Student: The target is [ribosomal protein bS18]-alanine N-acetyltransferase from Pseudomonadota: MNEELSAMVEIRTMNYSDLKQVLVVEKKAYPHPWTLGIFRDCLRVGYHAWVMTLDQNVIGYGVVMLSPGEAHILNICVDPDYQGKGLGRYLLRHLVKNSNLTDVDMVLLEVRRSNVNAQELYQSEGFHELGVRKAYYPSENGREDAIILAKYLAKSEE

The starting design is a 71-residue minibinder: NSKEFFKELKEYFEENFEEYKEKFKEKIESEDFTFDDLFEIFKKYVKDLDPDDYYEYAKIFFGFFLKSFRQ

Modelled complex:
């Protein structure tokens, strides 16, 4: 990531006033976007949600759900206009770091088998394949498999 | 142990997610689907569990269900 860009980008807790901009990015990024109501419910039920901003404009976000021993990245997104600049890795590292502050053993996510670029990013960041959920995602001509990726968190041995 | 029970619960709901998507098809298509829709189903499935844990497990179930919409 460019040093000048890195100095101007901020990651902070998502709040309700961010949701309009979050939804704009979500609709740009995905053919089947989450809705405003879904994002609102994520905040209401207390998931860990973050926005990444540039000059106070939302350019990315992440939503993490905690379960016993596990942190699940439910959504991680960078505005398509800002992709290819290392911001996805920057945001991913933030989500992992903040999950490591909780009582979890690993961070998990699922990704479409066809999304090779995201899989390579996750693997380069220490995620490895745990398994496959066959026919998990809808697709244009049927269903597509999801690859389950996990990163095990190091714990202090004291 | 609760971690093993949670794993079994997760597998059960994931095996049934397509049934639940069909049940809520119209709400999903009209963008009217919410956590409360799944919470009502979840309560029926887990009614024999400790009620103090219903909401926390339902939050987890909602998150797993949302993963299946990621595209």
């Amino acid at each position: 990531m460019n040093e000048e860009l890195s100095a101007m980008v901020e990651i902070r807790t998502m709040n309700y006033s961010d949701l309009k901009q979050v939804l704009v990015v979500e609709k740009k990024a995905y053919p089947h976007p989450w809705t405003l109501g879904i994002f609102r419910d994520c905040l209401r039920v207390g998931y860990h949600a973050w926005v990444m901003t540039l000059d106070q404009n939302v350019i990315g976000y992440g939503v993490v759900m905690l379960s016993p021993g596990e942190a699940h990245i439910l959504n991680i997104c960078v505005d398509p206009d800002y992709q290819g600049k290392g911001l996805g890795r920057y945001l991913l590292r933030h989500l992992v770091k903040n999950s490591n502050l909780t009582d979890v053993d690993m961070v998990l996510l699922e990704v479409r088998r066809s999304n090779v670029n995201a899989q390579e990013l996750y693997q380069s960041e220490g995620f490895h394949e745990l398994g496959v959920r066959k026919a998990y995602y809808p697709s244009e001509n049927g269903r597509e498999d999801a690859i389950i990726l996990a990163k095990y968190l190091a714990k202090s041995e004291e | 142990n609760s971690k093993e029970f949670f794993k079994e619960l997760k597998e059960y709901f994931e095996e049934n997610f397509e049934e639940y998507k069909e049940k809520f098809k119209e709400k999903i298509e009209s963008e009217d689907f919410t956590f409360d829709d799944l919470f009502e189903i979840f309560k029926k499935y887990v009614k024999d569990l400790d009620p103090d844990d219903y909401y926390e497990y339902a939050k987890i179930f909602f998150g797993f269900f949302l993963k299946s919409f990621r595209q």

How does it sit?

Tutor: All structures and outcomes here are computed predictions, not measurements. The binder's third helix lies against target Trp34, Tyr47, Met65 and Leu74, and its tail reaches target Tyr30 and Asn75. Its second helix meets target Asp41, Arg44 and Val45, and its first touches target Pro68 and Arg143. Each variant builds on the best design so far, the parent sequence.

Student: What does K10A+F64N+R70S+Q71Y do?

Tutor: It is predicted to be harmless, leaving the parent sequence unchanged. In the tail, Ser70 trades arginine's network around target Glu26, Tyr30 and Asn75 for a hydrogen bond to target Arg112. Binder Asn64 loses packing, but Tyr71 settles against target Tyr30, perhaps compensating.

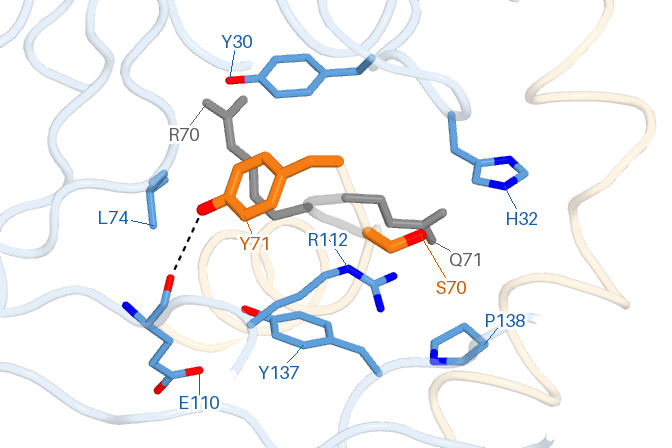
Q71Y and R70S, with old side chains gray, new ones orange, and target residues including Tyr30, His32 and Arg112 blue. These views use one predicted model apiece and draw its polar contacts as dashes; some don't hold up in repeat predictions, and the text doesn't count them.

Student: And F35L+K59L?

Tutor: This pair is predicted to be harmful. Leu35 keeps phenylalanine's partners, but Leu59, in the third helix, cannot make lysine's hydrogen bond to the backbone of target Val45. Packing against target Met65 also goes. Either mutation could be responsible.

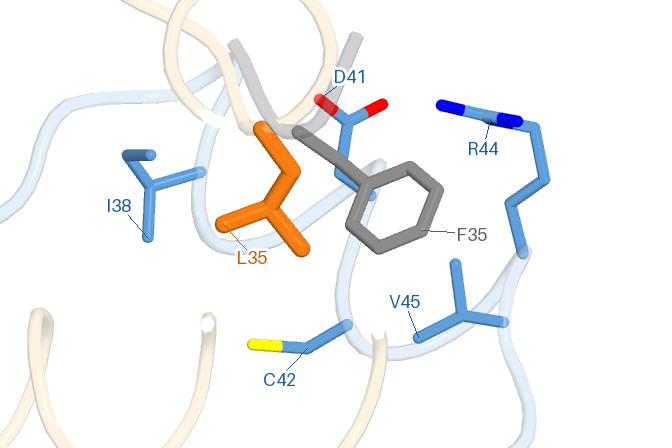
F35L beside target Asp41, Arg44 and Val45.

Student: What about L66I+F69L?

Tutor: It is predicted to be helpful and becomes the parent sequence. In the third helix, Ile66 still nestles against target Trp34 and Ile38 and adds a backbone hydrogen bond to that tryptophan. Binder position 69 only grazes the target either way. Isoleucine's shape may seat the helix better, though neither mutation is tested alone.

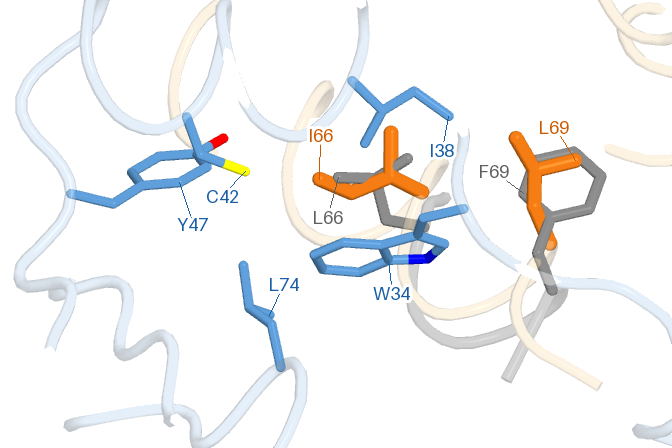
L66I and F69L with target Trp34, Ile38 and Tyr47.

Student: How does F24Y+K67V+R70K+Q71N fare?

Tutor: It is predicted to be harmful. Binder Val67 loses lysine's salt bridge to target Glu110, Lys70 lacks arginine's hydrogen bonds to target Tyr30 and Leu74, and Asn71 lets go of target His32. Binder position 24 stays off the interface, so the lost polar contacts seem the likelier cause.

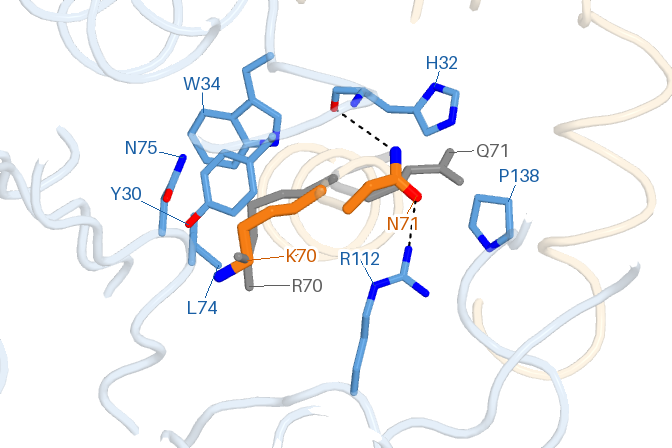
R70K and Q71N near target Tyr30, His32, Asn75 and Arg112.

Student: And E14F+S68G?

Tutor: This variant is predicted to be harmless, but is not kept. In the first helix, Phe14 rests against target Arg133 where glutamate forms a salt bridge. Binder Gly68 gives up serine's packing on target Tyr136 but retains the backbone hydrogen bond. A new salt bridge from binder Lys10 to target Glu70 may offset the losses.

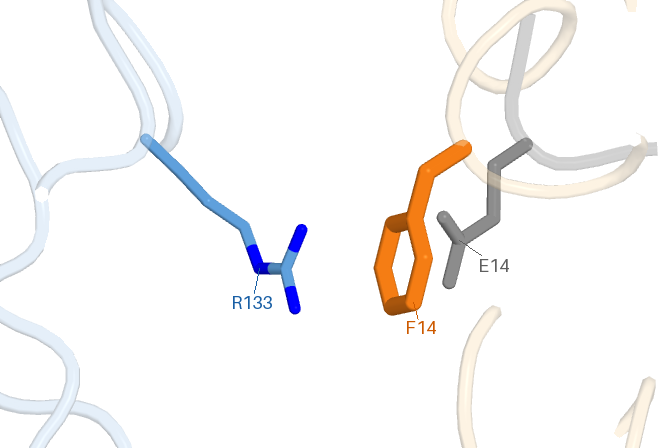
E14F beside target Arg133.

Student: What happens with E31P+G63A?

Tutor: Together they are predicted to be harmful. In the binder's loop, Pro31 largely loses glutamate's contact with target Thr35. Binder Ala63 adds packing against target Met65 and Leu74, but its neighbors Ile60 and Phe64 lose contacts, suggesting that even a methyl group displaces the third helix.

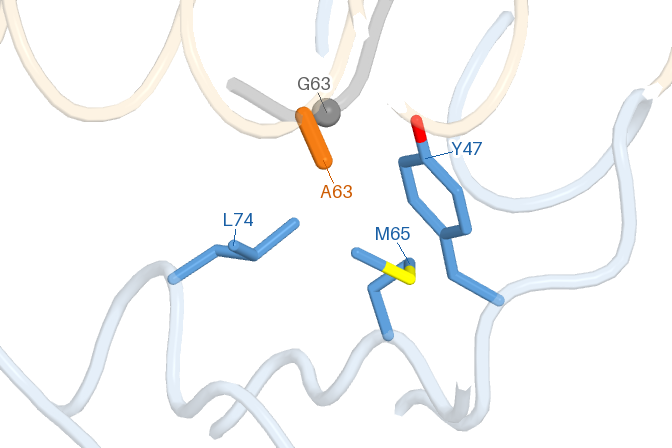
G63A among target Tyr47, Met65 and Leu74.

Student: And F35L+I60M+I66T+R70N?

Tutor: That combination is predicted to be very harmful. Binder Leu35 loses packing on target Asp41 and Val45, while Asn70 hydrogen-bonds to target Glu26 instead of Tyr30 and Leu74. Binder Thr66 keeps its contacts but brings a hydroxyl to a greasy patch, and Met60 additionally reaches target Pro68. The cost may be shared.

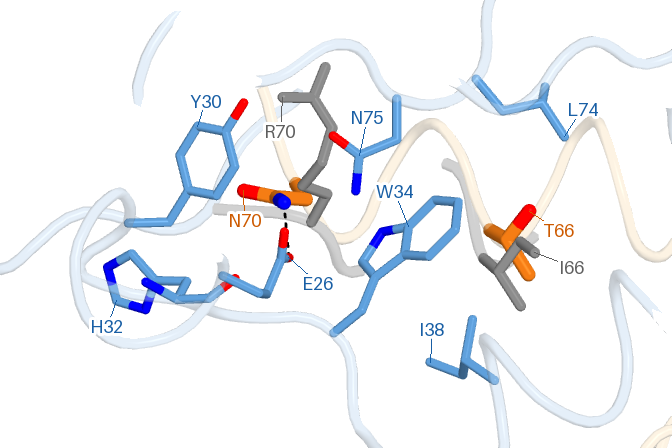
R70N and I66T with target Glu26, Tyr30, Trp34 and Ile38.

Student: What of L69N+R70L?

Tutor: It is predicted to be harmful. Binder Asn69 remains peripheral, while Leu70 retains only target Trp34 among arginine's partners. A nonpolar side chain cannot replace the hydrogen bonds, which plausibly matters.

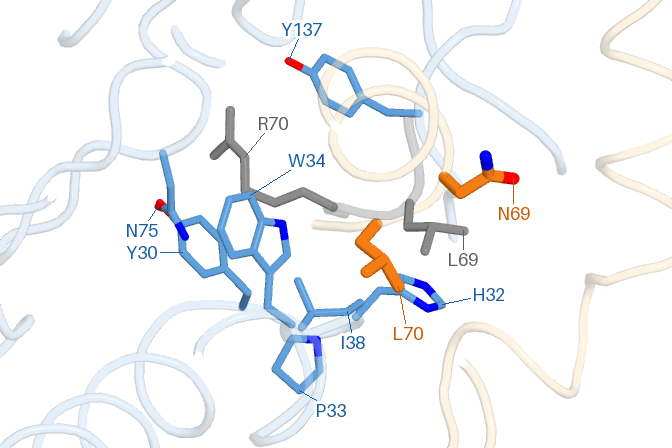
R70L and L69N near target Tyr30, Trp34 and Asn75.

Student: And E31W+R70V?

Tutor: This one is predicted to be very harmful. Binder Trp31 still touches target Thr35, but Val70 leaves target Tyr30 and Asn75, lying against His32 and Trp34. As with leucine, binder Ile66 loses its backbone hydrogen bond, hinting that a greasy residue 70 unsettles the helix end.

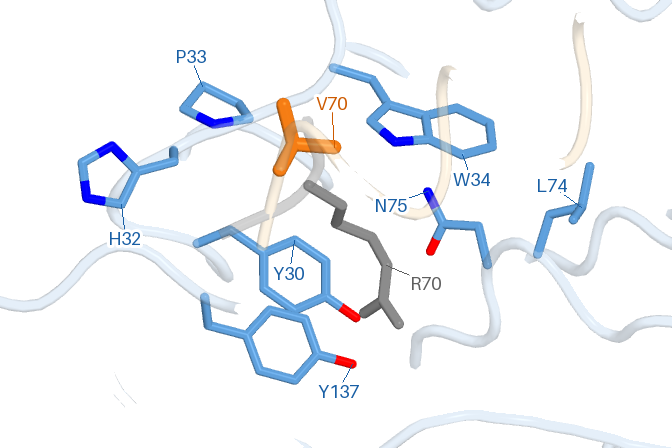
R70V with target Tyr30, His32, Trp34 and Asn75.

Student: How about K10A+T34I+F35W+K59L?

Tutor: The set is predicted to be strongly harmful. Binder Leu59 again forfeits the hydrogen bond to target Val45. In the second helix, Trp35 additionally reaches target Arg44, though its bulk may fit poorly. Binder Ala10 and Ile34 make little or no contact.

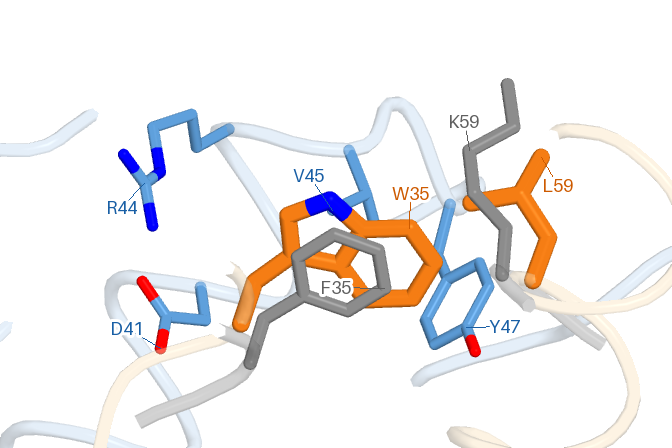
F35W and K59L beside target Asp41, Arg44, Val45 and Tyr47.

Student: And G63L+K67N?

Tutor: It is predicted to be very harmful. No reliable placement emerges, so the new contacts are unknown. In the parent sequence, Gly63 hydrogen-bonds through its backbone to target Tyr47, and Lys67 pairs with target Glu110. Leucine probably crowds that close approach, and asparagine lacks the charge.

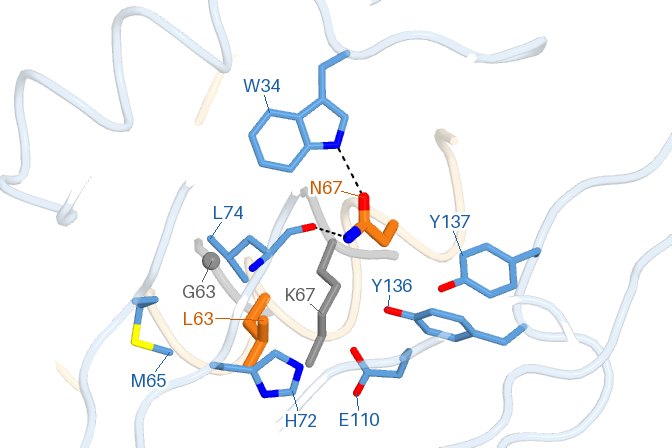
K67N and G63L with target Met65, Leu74 and Glu110.

Student: What does D36L+I66F do?

Tutor: This pair is predicted to be very harmful. Binder Leu36 loses aspartate's salt bridge to target Arg44. Binder Phe66 spreads onto target Asp41, Cys42 and Tyr47, while binder Phe62 loses its packing there, suggesting that the rings compete for space.

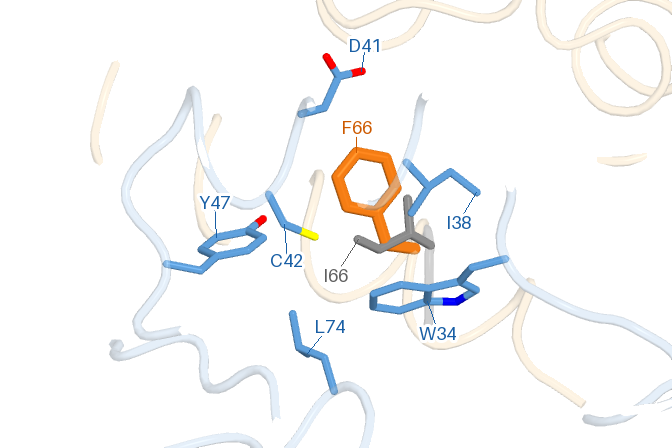
I66F among target Trp34, Ile38, Asp41, Cys42 and Tyr47.

Student: And F6R+F62L?

Tutor: It is predicted to be strongly harmful. Binder Arg6 still meets target Pro68, and Leu62 keeps target Tyr47 while shifting from Asp41 to Val45. Losing aromatic surface may matter, but the contacts do not explain so large a drop.

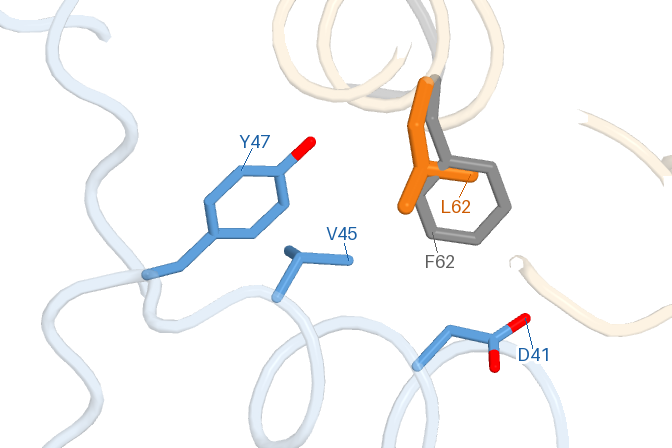
F62L beside target Asp41, Val45 and Tyr47.

Student: What about N1M+E31D+I60V+R70K?

Tutor: This variant is predicted to be helpful and becomes the parent sequence. Binder Met1 gains contact with target Pro68, and the shorter Asp31 hydrogen-bonds to target Thr35 and the Gly37 backbone, possibly anchoring the loop. Binder Val60 keeps target Met65 but releases Ser67. Binder Lys70 preserves the hydrogen bond to target Tyr30, unlike in the earlier R70K variant. No single mutation can be credited.

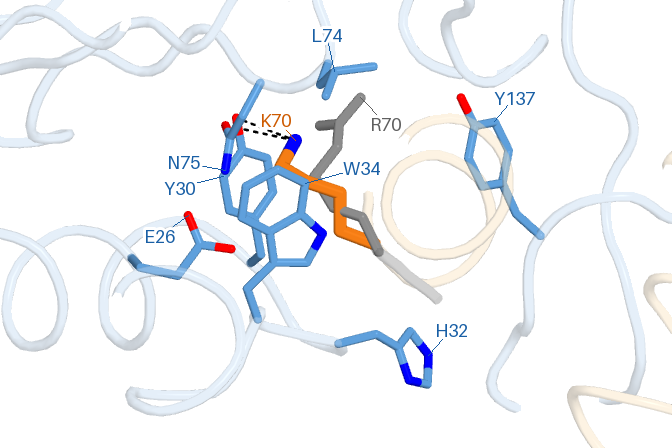
R70K near target Tyr30, Trp34 and Asn75.

Student: And E18Q+D31E+F64H+L69R?

Tutor: Together they are predicted to be harmful. Binder Gln18 loses the salt bridge to target Arg143, and Glu31 loses aspartate's hydrogen bonds. These seem likelier causes than binder His64, which keeps target Met65 and His72, or the peripheral Arg69.

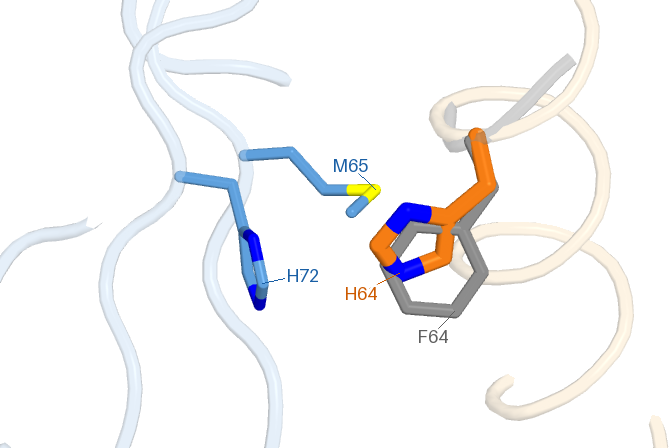
F64H beside target Met65 and His72.

Student: How does F6Y+K59R+F62R+L69W fare?

Tutor: It is predicted to be very harmful. Binder Tyr6 adds hydrogen bonds to target Ser67, Glu70 and His72, and binder Arg59 reaches the backbone of target Leu66. Binder Trp69 stays marginal. However, Arg62 leaves target Tyr47 and forms a salt bridge with target Asp41, while binder Phe35 and Asp36 lose contacts. The new polar bonds apparently cannot repay that disruption.

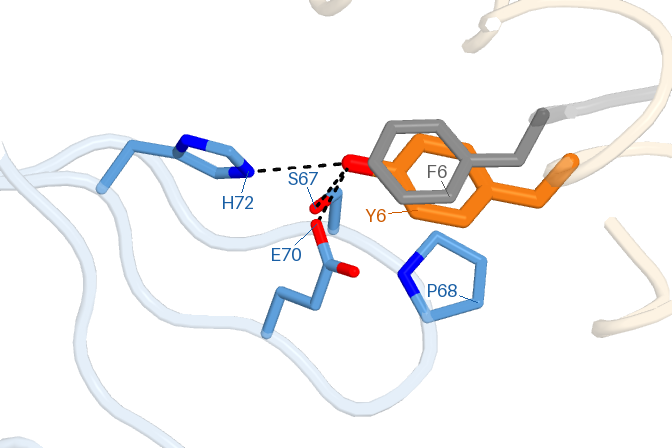
F6Y with target Ser67, Pro68, Glu70 and His72.

Student: Which design is best overall?

Tutor: The one carrying N1M+E31D+I60V+L66I+F69L+R70K, predicted to be far better than the start, with a confidently modelled interface: MSKEFFKELKEYFEENFEEYKEKFKEKIESDDFTFDDLFEIFKKYVKDLDPDDYYEYAKVFFGFFIKSLKQ

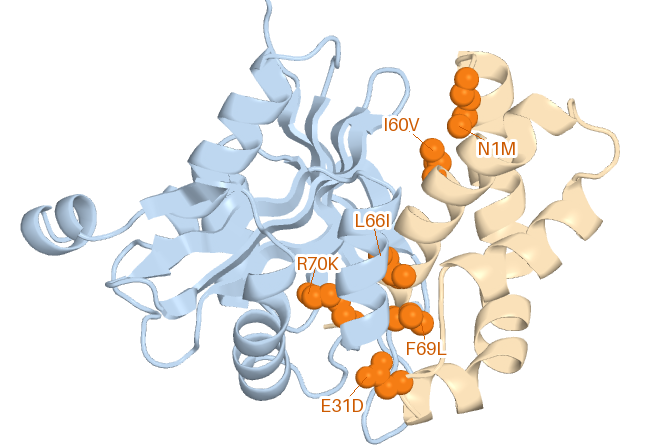
The final complex, with the target pale blue, the binder pale orange and side chains that differ from the start as orange spheres.

Student: What does this target want from a binder?

Tutor: Since mutations come in groups, each preference is an inference. The predictions favor a closely seated third helix: Lys59 by target Val45, aromatic Phe62 and tiny Gly63 by target Tyr47, medium-sized hydrophobic Ile66 on target Trp34 and Ile38, and positive Lys67 opposite target Glu110.

Around it, they favor binder Phe6 and Phe35 for packing, Asp31 for hydrogen bonds, and acidic residues at 18 and 36 facing target arginines. Binder position 70 suits lysine or arginine, although serine is tolerated in a variant carrying Tyr71. Binder positions 14, 64 and 68 seem more forgiving.

They disfavor added bulk at binder position 63, an aromatic ring at 66, losing the ring at 62 or the charge at 67, and greasy residues at 59 or 70. Extra contacts tend not to help when they displace a neighbor's.